# Replacements in an antibody against BolA

The target is a BolA protein from Tremellomycetes fungi, or possibly one domain of it. The site spans a lysine-bearing loop, the helix that follows, a strand and the C-terminal end.

Target sequence: MDVDKTTLSVEQRMDQKLRSSLEIHHLEFVDTSGNCGMSYAVTIVSPNFAKKITLQRHKLVNQILAEEIAQLHAFSQKTLTPEQWEKEKTK

Starting antibody Fv: VH: QVQLVQSGAEVKKPGSSVKVSCKASGYSFKVRDFHWVRQAPGQGLEWMGEIIPIVDDADYNQRFKGRVTITADESTSTAYMELSSLRSEDTAVYYCAREVDDGGHEYFIWGQGTLVTVSS VL: DIVMTQTPLSLSVTPGQPASISCRSSQSLLNSNGNTYLHWYLQKPGQSPQLLIYEVSNRASGVPDRFSGSGSGTDFTLKISRVEAEDVGVYYCMQNFDLPLTFGQGTKLEIK

Predicted starting complex, target first:
């Protein structure tokens, strides 16, 4: 039985889709629904965001995760290039 | 209602600098980028650069790199553009603009513009 | 940098007549995600630019249906089916496909 295909959580599916679509340097999910798995804040670090305004970055992620976001109560994202991530860590 | 209110018109001498402010109201300051665009009299629109407030990082049109500095102050919800070593050709209206995604609409909202006149 | 070229640069139109403005980009504005990052703005006399059309063909809120946009790849057109007096101003195409953001030279629309 292929349990992984039939029992993946929303978070696990989002993780798989992001890693299959983007070059991921850092990926972090925070459940913002009190551990109910209904709302997430995600930090995504990828060189694929280079030269793109924030609106374009968010639109790309929303398209990758369209099915999963439709199942959530809330979804927020913080999208950075590796260079921006390094600057944030040294603040 | 999202609004951008810019500082008033300025008259500057060549060689000086100017700092234009853009105060945002009605939304989270850090979520979206601020852009600066200028328009010389009778001319078209020219992008100068942007700031991404969440990481406090700016990106500049190379034409202006070295003379323009774009910053943000979260405590006052205000973005700034400073242009140094002013020349007469820098006389223009300077606009701030902000990205909006409002119900599927992806567009800029614009400040009212700030006229900067560079003359001796 | 992506160069945006508008034609014509000025247009004098009798009220009630159609108008058409072309915009050509030096590179395709079609992203791999299927979106095309070409937008149209109107700057009325003495005002800031206002969005008319986003992503080629979508009218912004409050924009009359006499405005329409079309095109793909590198060639885009804004059409006004029946020009009215309130349509006077300068029309700009703009791309936000890649930084730096760039605008067409503008097309000044006047009423005859």
């Amino acid at each position: 039985m292929d349990v992984d295909k039939t029992t993946l959580s929303v978070e696990q599916r989002m993780d798989q889709k992001l890693r299959s679509s983007l070059e991921i340097h850092h990926l972090e999910f925070v459940d913002t629904s009190g551990n109910c798995g209904m709302s997430y804040a995600v930090t995504i670090v990828s060189p694929n965001f280079a030269k793109k305004i924030t609106l374009q970055r968010h639109k790309l992620v929303n398209q990758i995760l369209a099915e999963e976001i439709a199942q959530l109560h809330a979804f927020s994202q913080k999208t950075l290039t590796p260079e921006q991530w390094e600057k944030e860590k040294t603040k | 209602q999202v609004q951008l209110v810019q500082s008033g018109a300025e008259v500057k001498k060549p060689g000086s600098s100017v700092k234009v402010s853009c105060k945002a109201s009605g939304y989270s300051f850090k979520v979206r980028d601020f852009h600066w665009v200028r328009q010389a009299p009778g001319q078209g629109l020219e992008w100068m650069g942007e700031i991404i407030p969440i990481v406090d990082d700016a990106d500049y049109n190379q034409r202006f790199k070295g003379r323009v500095t774009i910053t943000a102050d979260e405590s006052t919800s205000t973005a700034y553009m400073e242009l140094s070593s002013l020349r007469s050709e820098d006389t223009a209206v300077y606009y701030c603009a902000r990205e909006v995604d409002d119900g599927g609409h992806e567009y800029f909202i614009w400040g009212q513009g700030t006229l900067v006149t560079v003359s001796s | 940098d992506i160069v945006m070229t508008q034609t014509p640069l000025s247009l004098s139109v009798t009220p009630g007549q159609p108008a058409s403005i072309s915009c050509r980009s030096s590179q395709s504005l079609l992203n791999s995600n299927g979106n095309t990052y070409l937008h149209w703005y109107l700057q009325k006399p003495g005002q800031s630019p206002q969005l008319l059309i986003y992503e080629v063909s979508n009218r912004a809120s409050g924009v009359p249906d006499r405005f329409s946009g079309s095109g793909s790849g590198t060639d885009f057109t804004l059409k006004i089916s029946r020009v009215e007096a309130e349509d006077v101003g300068v029309y700009y195409c703009m791309q936000n496909f890649d930084l730096p953001l760039t605008f067409g030279q503008g097309t000044k629309l006047e009423i005859k």

All structures and binding effects here are computed rather than measured, and may be mistaken. Antibody residues are marked HC (heavy chain) or LC (light chain) and numbered sequentially along each; unmarked residues are the target's. Each round modifies, and is compared with, the reference: the best design so far.

## Round 1: LC Asn96 to Thr

Could this CDR-L3 replacement boost binding?

Prediction: Yes, likely by a lot. LC Thr96 keeps the backbone hydrogen bond to Gln56 and adds another, suggesting that its hydroxyl suits that amide. Elsewhere, CDR-H2 gains contacts with Gln84 and Lys91, while HC Glu106 loses its Lys59 salt bridge. This becomes the reference.

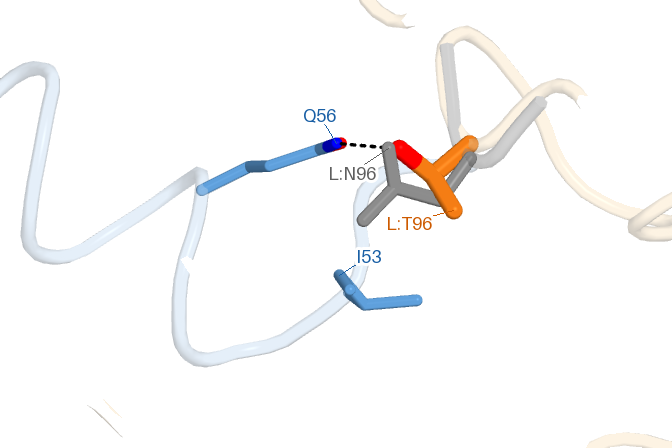
LC Asn96 to Thr near Ile53 and Gln56, with the old side chain gray, the new one orange and target residues blue. Only one of the repeated predictions is pictured each time, with dashes for its possible hydrogen bonds; the description keeps to bonds found in a majority of the models.

## Round 2: HC Val31 to Asp, HC Val55 to Ile

Is this pair beneficial, detrimental or neutral?

Prediction: Beneficial, and both carry forward. HC Val55 rests against Leu80, whereas the larger isoleucine also reaches Lys78 and Gln84, plausibly filling the space better. HC Asp31 brushes Thr54, where valine has no lasting contact. Either replacement could be responsible.

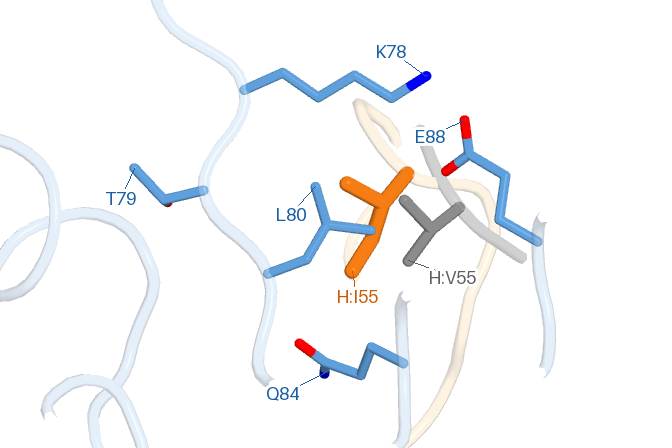
HC Val55 to Ile near Lys78, Leu80 and Gln84.

## Round 3: HC His35 to Phe, HC Ile52 to Asn

Do these replacements make a weaker binder?

Prediction: Yes, weaker in the model. HC Asn52 trades light contact with Thr54 and Gln84 for a Thr54 hydrogen bond, and HC Phe35 loses histidine's faint touch on Ile53. The new bond may not repay those losses.

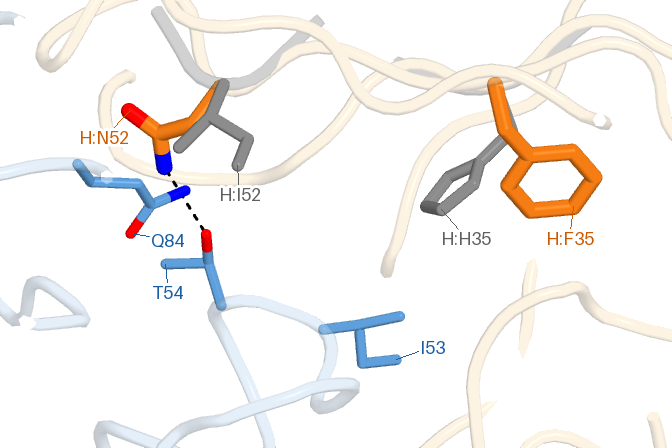
HC Ile52 to Asn and HC His35 to Phe near Ile53, Thr54 and Gln84.

## Round 4: HC Asp33 to Asn, LC Tyr37 to His

Could this pair raise affinity?

Prediction: No, it likely lowers it sharply. HC Asp33 hydrogen-bonds to both the backbone and side chain of Thr54. Asparagine keeps only the latter bond, perhaps because it has one accepting oxygen fewer. LC His37 retains tyrosine's packing against Gln56 and adds a hydrogen bond, so suspicion falls on HC Asn33.

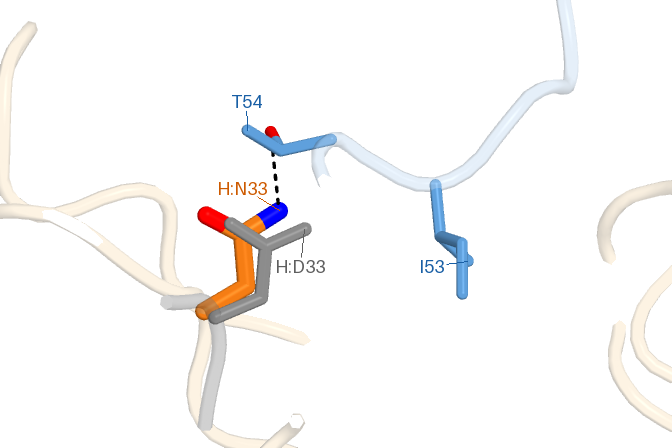
HC Asp33 to Asn beside Ile53 and Thr54.

## Round 5: HC Ile54 to Lys

Which label fits this replacement: beneficial, detrimental or neutral?

Prediction: About neutral, so the reference stays. Both side chains skim Gln77 and Lys78, and lysine also grazes Ser76. Such loose contact may leave little to lose.

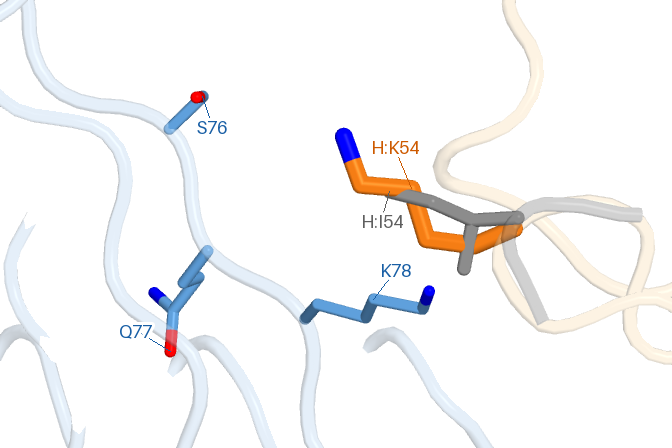
HC Ile54 to Lys near Ser76, Gln77 and Lys78.

## Round 6: HC Glu99 to Leu

Does this CDR-H3 replacement weaken binding?

Prediction: Yes, weaker binding is expected. Leucine still lies against Ile53 and Leu55, but cannot make glutamate's hydrogen bond to the Leu55 backbone, and apparently offers nothing in return.

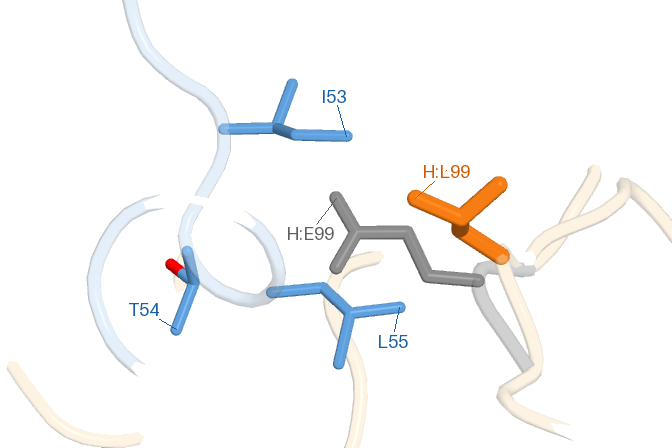
HC Glu99 to Leu beside Ile53, Thr54 and Leu55.

## Round 7: HC Glu99 to Pro, LC Asn31 to Arg

Could these replacements strengthen binding?

Prediction: Yes, they likely do, and both join the reference. HC Pro99 also gives up the Leu55 bond, keeping only Ile53, but HC Phe108 now meets Ile53 and HC Asp101 pairs with Lys59. Where asparagine only grazes Lys52, LC Arg31 packs against it despite their like charges and hydrogen-bonds to Gln56. These gains seem to outweigh the losses, which include CDR-L3's bonds to Lys52. Neither replacement can take sole credit.

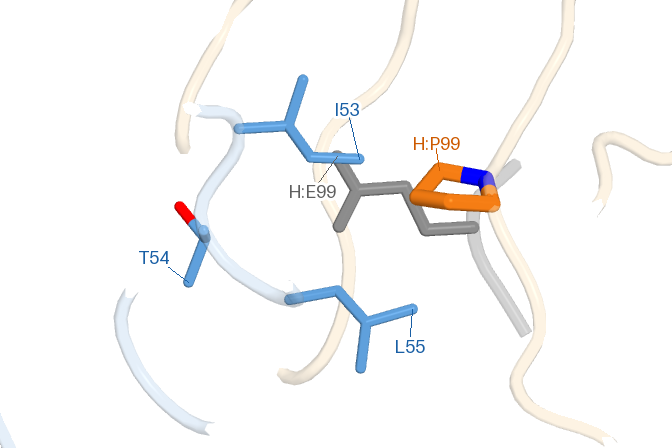
HC Glu99 to Pro beside Ile53, Thr54 and Leu55.

## Round 8: HC Asp56 to Gly, LC Tyr37 to Asp

Are these replacements beneficial, detrimental or neutral?

Prediction: Strongly detrimental. HC Gly56 loses the backbone hydrogen bond to Lys91, LC Asp37 loses the packing against Gln56, and the antibody shifts. Glycine may loosen its loop, while aspartate is probably too short to stand in for a ring.

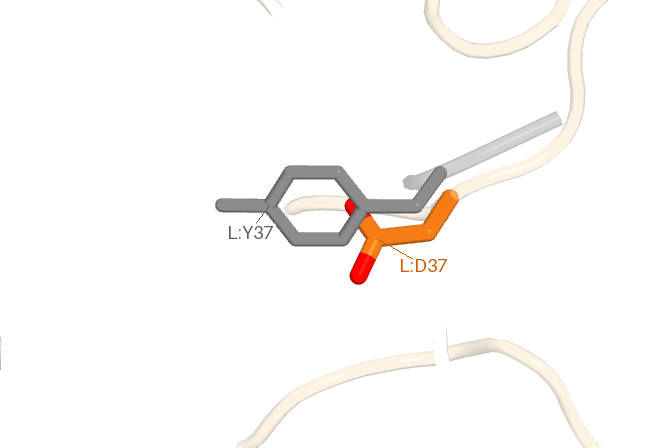
LC Tyr37 to Asp, with the reference overlaid on the variant's pose and no target residue near enough to draw.

## Round 9: HC Asp33 to Asn, LC Thr96 to Asn

Does this pair make the antibody a weaker binder?

Prediction: Yes, likely far weaker. The reference residues hydrogen-bond to Thr54 and Gln56, respectively. The variant cannot be placed reliably, so its contacts offer no explanation.

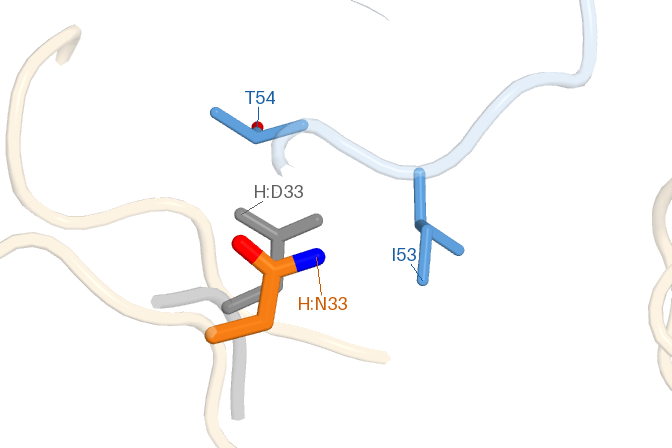
HC Asp33 to Asn, overlaid on the reference pose near Ile53 and Thr54.

## Round 10: HC Ile54 to Lys

Could this replacement boost binding in the current reference?

Prediction: No, it likely reduces it greatly. HC Ile54 now packs against Lys78, whereas lysine meets Leu60 in a shifted pose. Unlike in round 5, there is packing to lose, and a positive charge may be less welcome so close to Lys78.

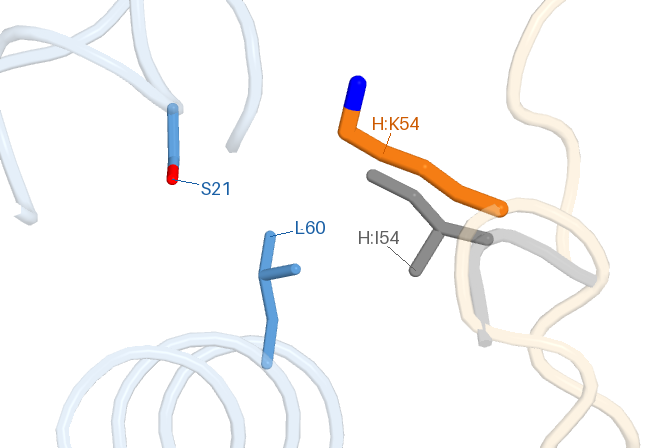
HC Ile54 to Lys near Ser21 and Leu60, with the reference overlaid on the variant's pose.

## Round 11: HC Asp33 to Ser, HC Ile55 to Met

Is this combination beneficial, detrimental or neutral?

Prediction: Highly detrimental. The antibody sits differently: HC Ser33 leaves Thr54 for a backbone bond to Gln56, and HC Met55 leaves the Leu80 patch for Leu60. Losing either the carboxylate or the branched shape could undo the original fit.

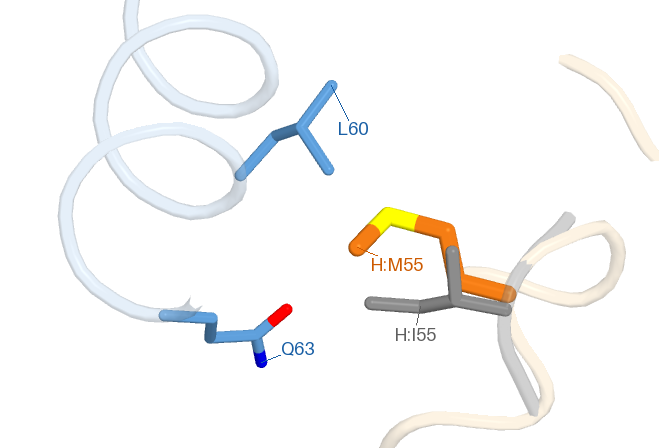
HC Ile55 to Met near Leu60 and Gln63, with the reference overlaid on the variant's pose.

## Round 12: HC Gly104 to Lys

Does this replacement weaken binding?

Prediction: No, modelled binding is about unchanged, and the reference stays. Glycine's backbone hydrogen bond to Lys59 gives way to a glancing contact, suggesting that this bond matters little.

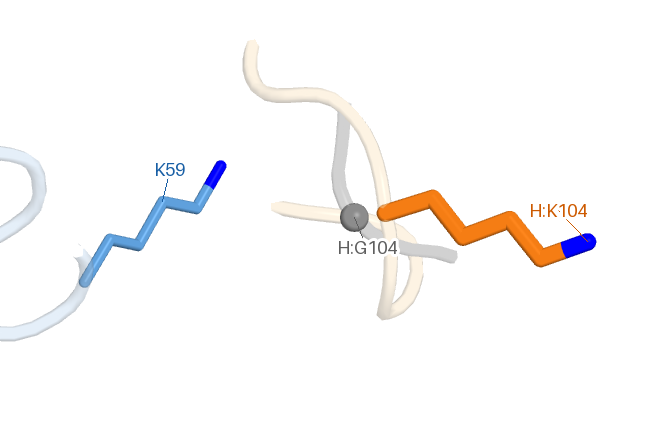
HC Gly104 to Lys beside Lys59.

## Round 13: HC Ile55 to Val, HC Glu106 to Asn

Could this pair improve affinity?

Prediction: No, a large drop is expected. HC Val55 keeps Leu80 and Lys91 but loses Lys78 and Gln84. HC Asn106 rests on Leu55 instead of bonding to Gln56, and HC Asp101 loses its Lys59 salt bridge. Both shorter side chains may lack reach.

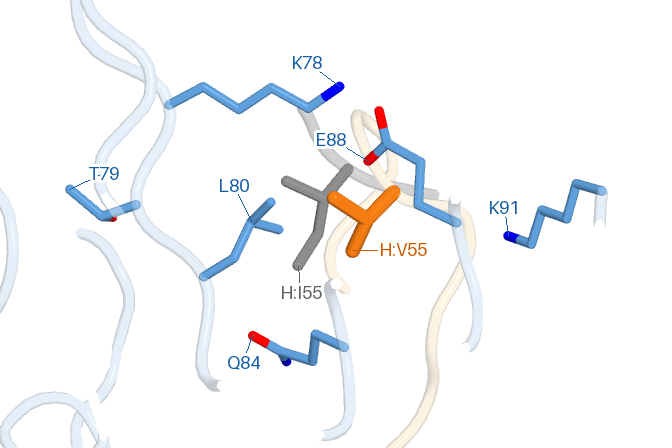
HC Ile55 to Val near Lys78, Leu80, Gln84 and Lys91.

## Round 14: HC Arg32 to Ser

Is this CDR-H1 replacement beneficial, detrimental or neutral?

Prediction: Severely detrimental. Arginine only brushes Leu55, and serine grazes Lys51 in a different pose. Such faint contacts do not explain the size of the effect.

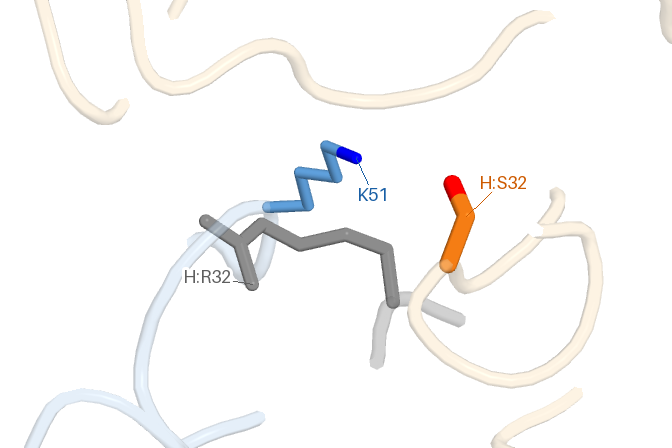
HC Arg32 to Ser near Lys51, with the reference overlaid on the variant's pose.

## Round 15: HC His105 to Gln, LC Leu99 to Val

Do these replacements loosen binding?

Prediction: Yes, likely by a wide margin. HC His105 scarcely meets Lys59, while LC Leu99 nestles against Lys51 and Ile53 and bonds backbone to backbone with Lys51. Valine may be too short, but without a reliable pose the cause is uncertain.

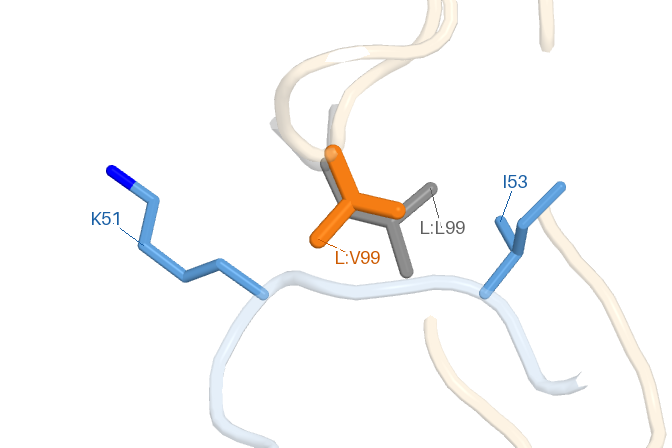
LC Leu99 to Val near Lys51 and Ile53.

## Round 16: HC Asp56 to Ala

Could this replacement tighten binding?

Prediction: No, it likely weakens it greatly. The backbone hydrogen bond to Lys91 disappears and the pose changes. Since alanine has the same backbone, aspartate may help by shaping the loop or complementing nearby lysines.

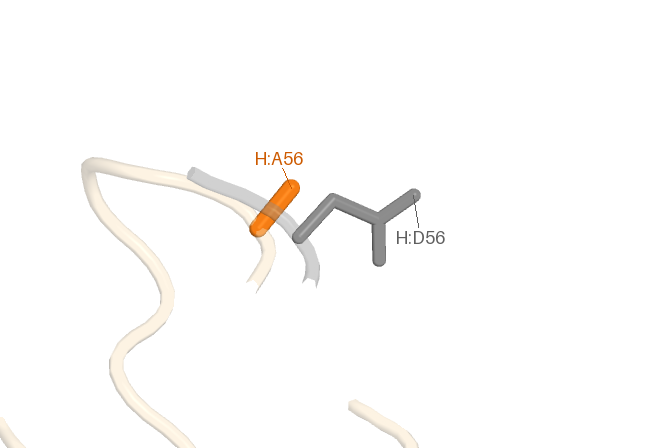
HC Asp56 to Ala, with the reference overlaid on the variant's pose and no target residue in drawing range.

## Round 17: HC Glu106 to Asp, LC Asn33 to Tyr

Which label suits this pair: beneficial, detrimental or neutral?

Prediction: Strongly detrimental. HC Asp106 exchanges Gln56 for Leu55 and a Lys59 salt bridge. LC Tyr33 engages Leu60 and Gln63, where asparagine only skims Gln63. The pose shifts and LC Leu99 leaves Ile53, so the new contacts may displace better ones.

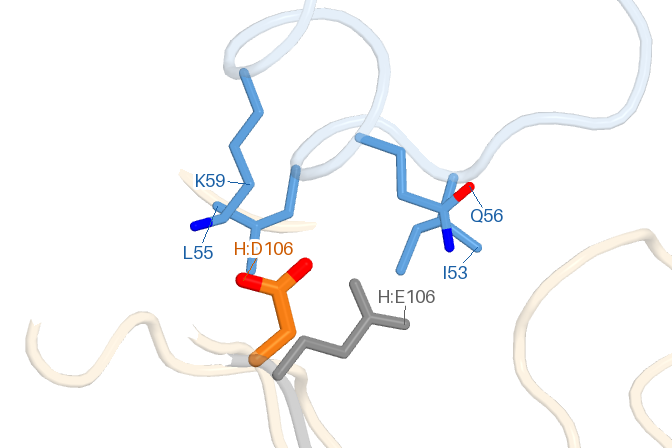
HC Glu106 to Asp near Leu55, Gln56 and Lys59.

## Round 18: HC Ile55 to Val, LC Arg31 to Glu

Does this combination make a weaker binder?

Prediction: Yes, weaker as computed. LC Glu31 turns the like-charge contact with Lys52 into a salt bridge but forfeits the Gln56 bond, while HC Val55 loses Gln84 and Lys91. Better charge matching apparently fails to cover the losses.

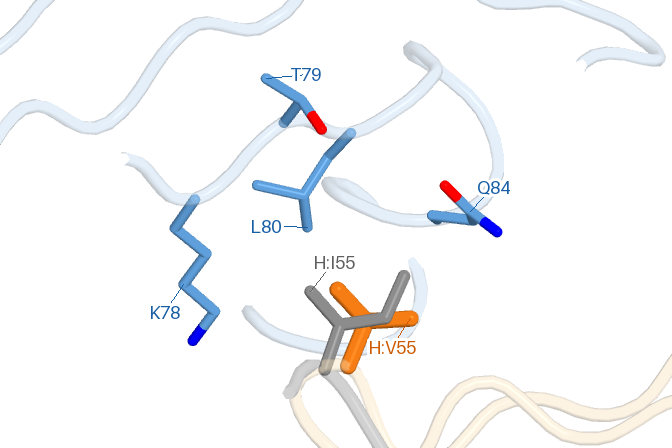
HC Ile55 to Val near Lys78, Leu80 and Gln84.

## The design and its interface

The round 7 design is the best overall, with predicted binding far better than the start's. It carries HC Asp31, HC Ile55, HC Pro99, LC Arg31 and LC Thr96.

Final sequence: VH: QVQLVQSGAEVKKPGSSVKVSCKASGYSFKDRDFHWVRQAPGQGLEWMGEIIPIIDDADYNQRFKGRVTITADESTSTAYMELSSLRSEDTAVYYCARPVDDGGHEYFIWGQGTLVTVSS VL: DIVMTQTPLSLSVTPGQPASISCRSSQSLLRSNGNTYLHWYLQKPGQSPQLLIYEVSNRASGVPDRFSGSGSGTDFTLKISRVEAEDVGVYYCMQTFDLPLTFGQGTKLEIK

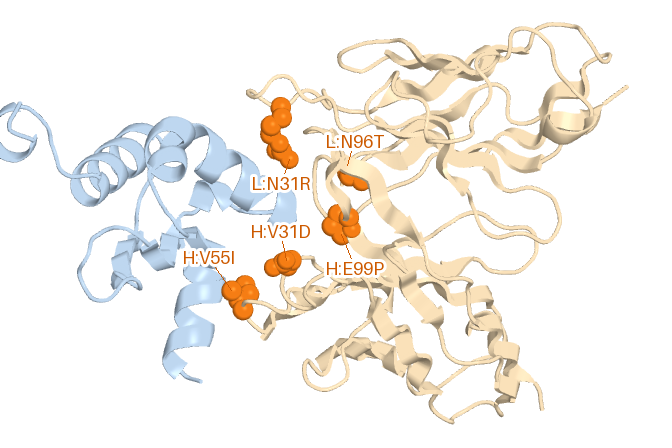
The final complex, with the target pale blue, the binder pale orange and side chains that differ from the start as orange spheres.

The predictions favor a carboxylate at HC Asp33 for Thr54, and surrounding Gln56 with hydrogen-bond partners (LC Thr96, LC Arg31, HC Glu106) and the ring of LC Tyr37. They favor nonpolar packing from HC Ile54 and HC Ile55 along the Lys78 to Leu80 strand, and from HC Pro99, HC Phe108 and LC Leu99 around Ile53. Acidic HC Asp56, HC Asp57 and HC Asp101 suit the regions around Lys91, Lys87 and Lys59, respectively.

They disfavor removing HC Arg32 or HC Asp56, or putting lysine in place of a well-packed HC Ile54. Paired replacements also argue, less directly, against neutralizing HC Asp33, shortening HC Ile55, or giving up a Gln56 contact to gain a salt bridge.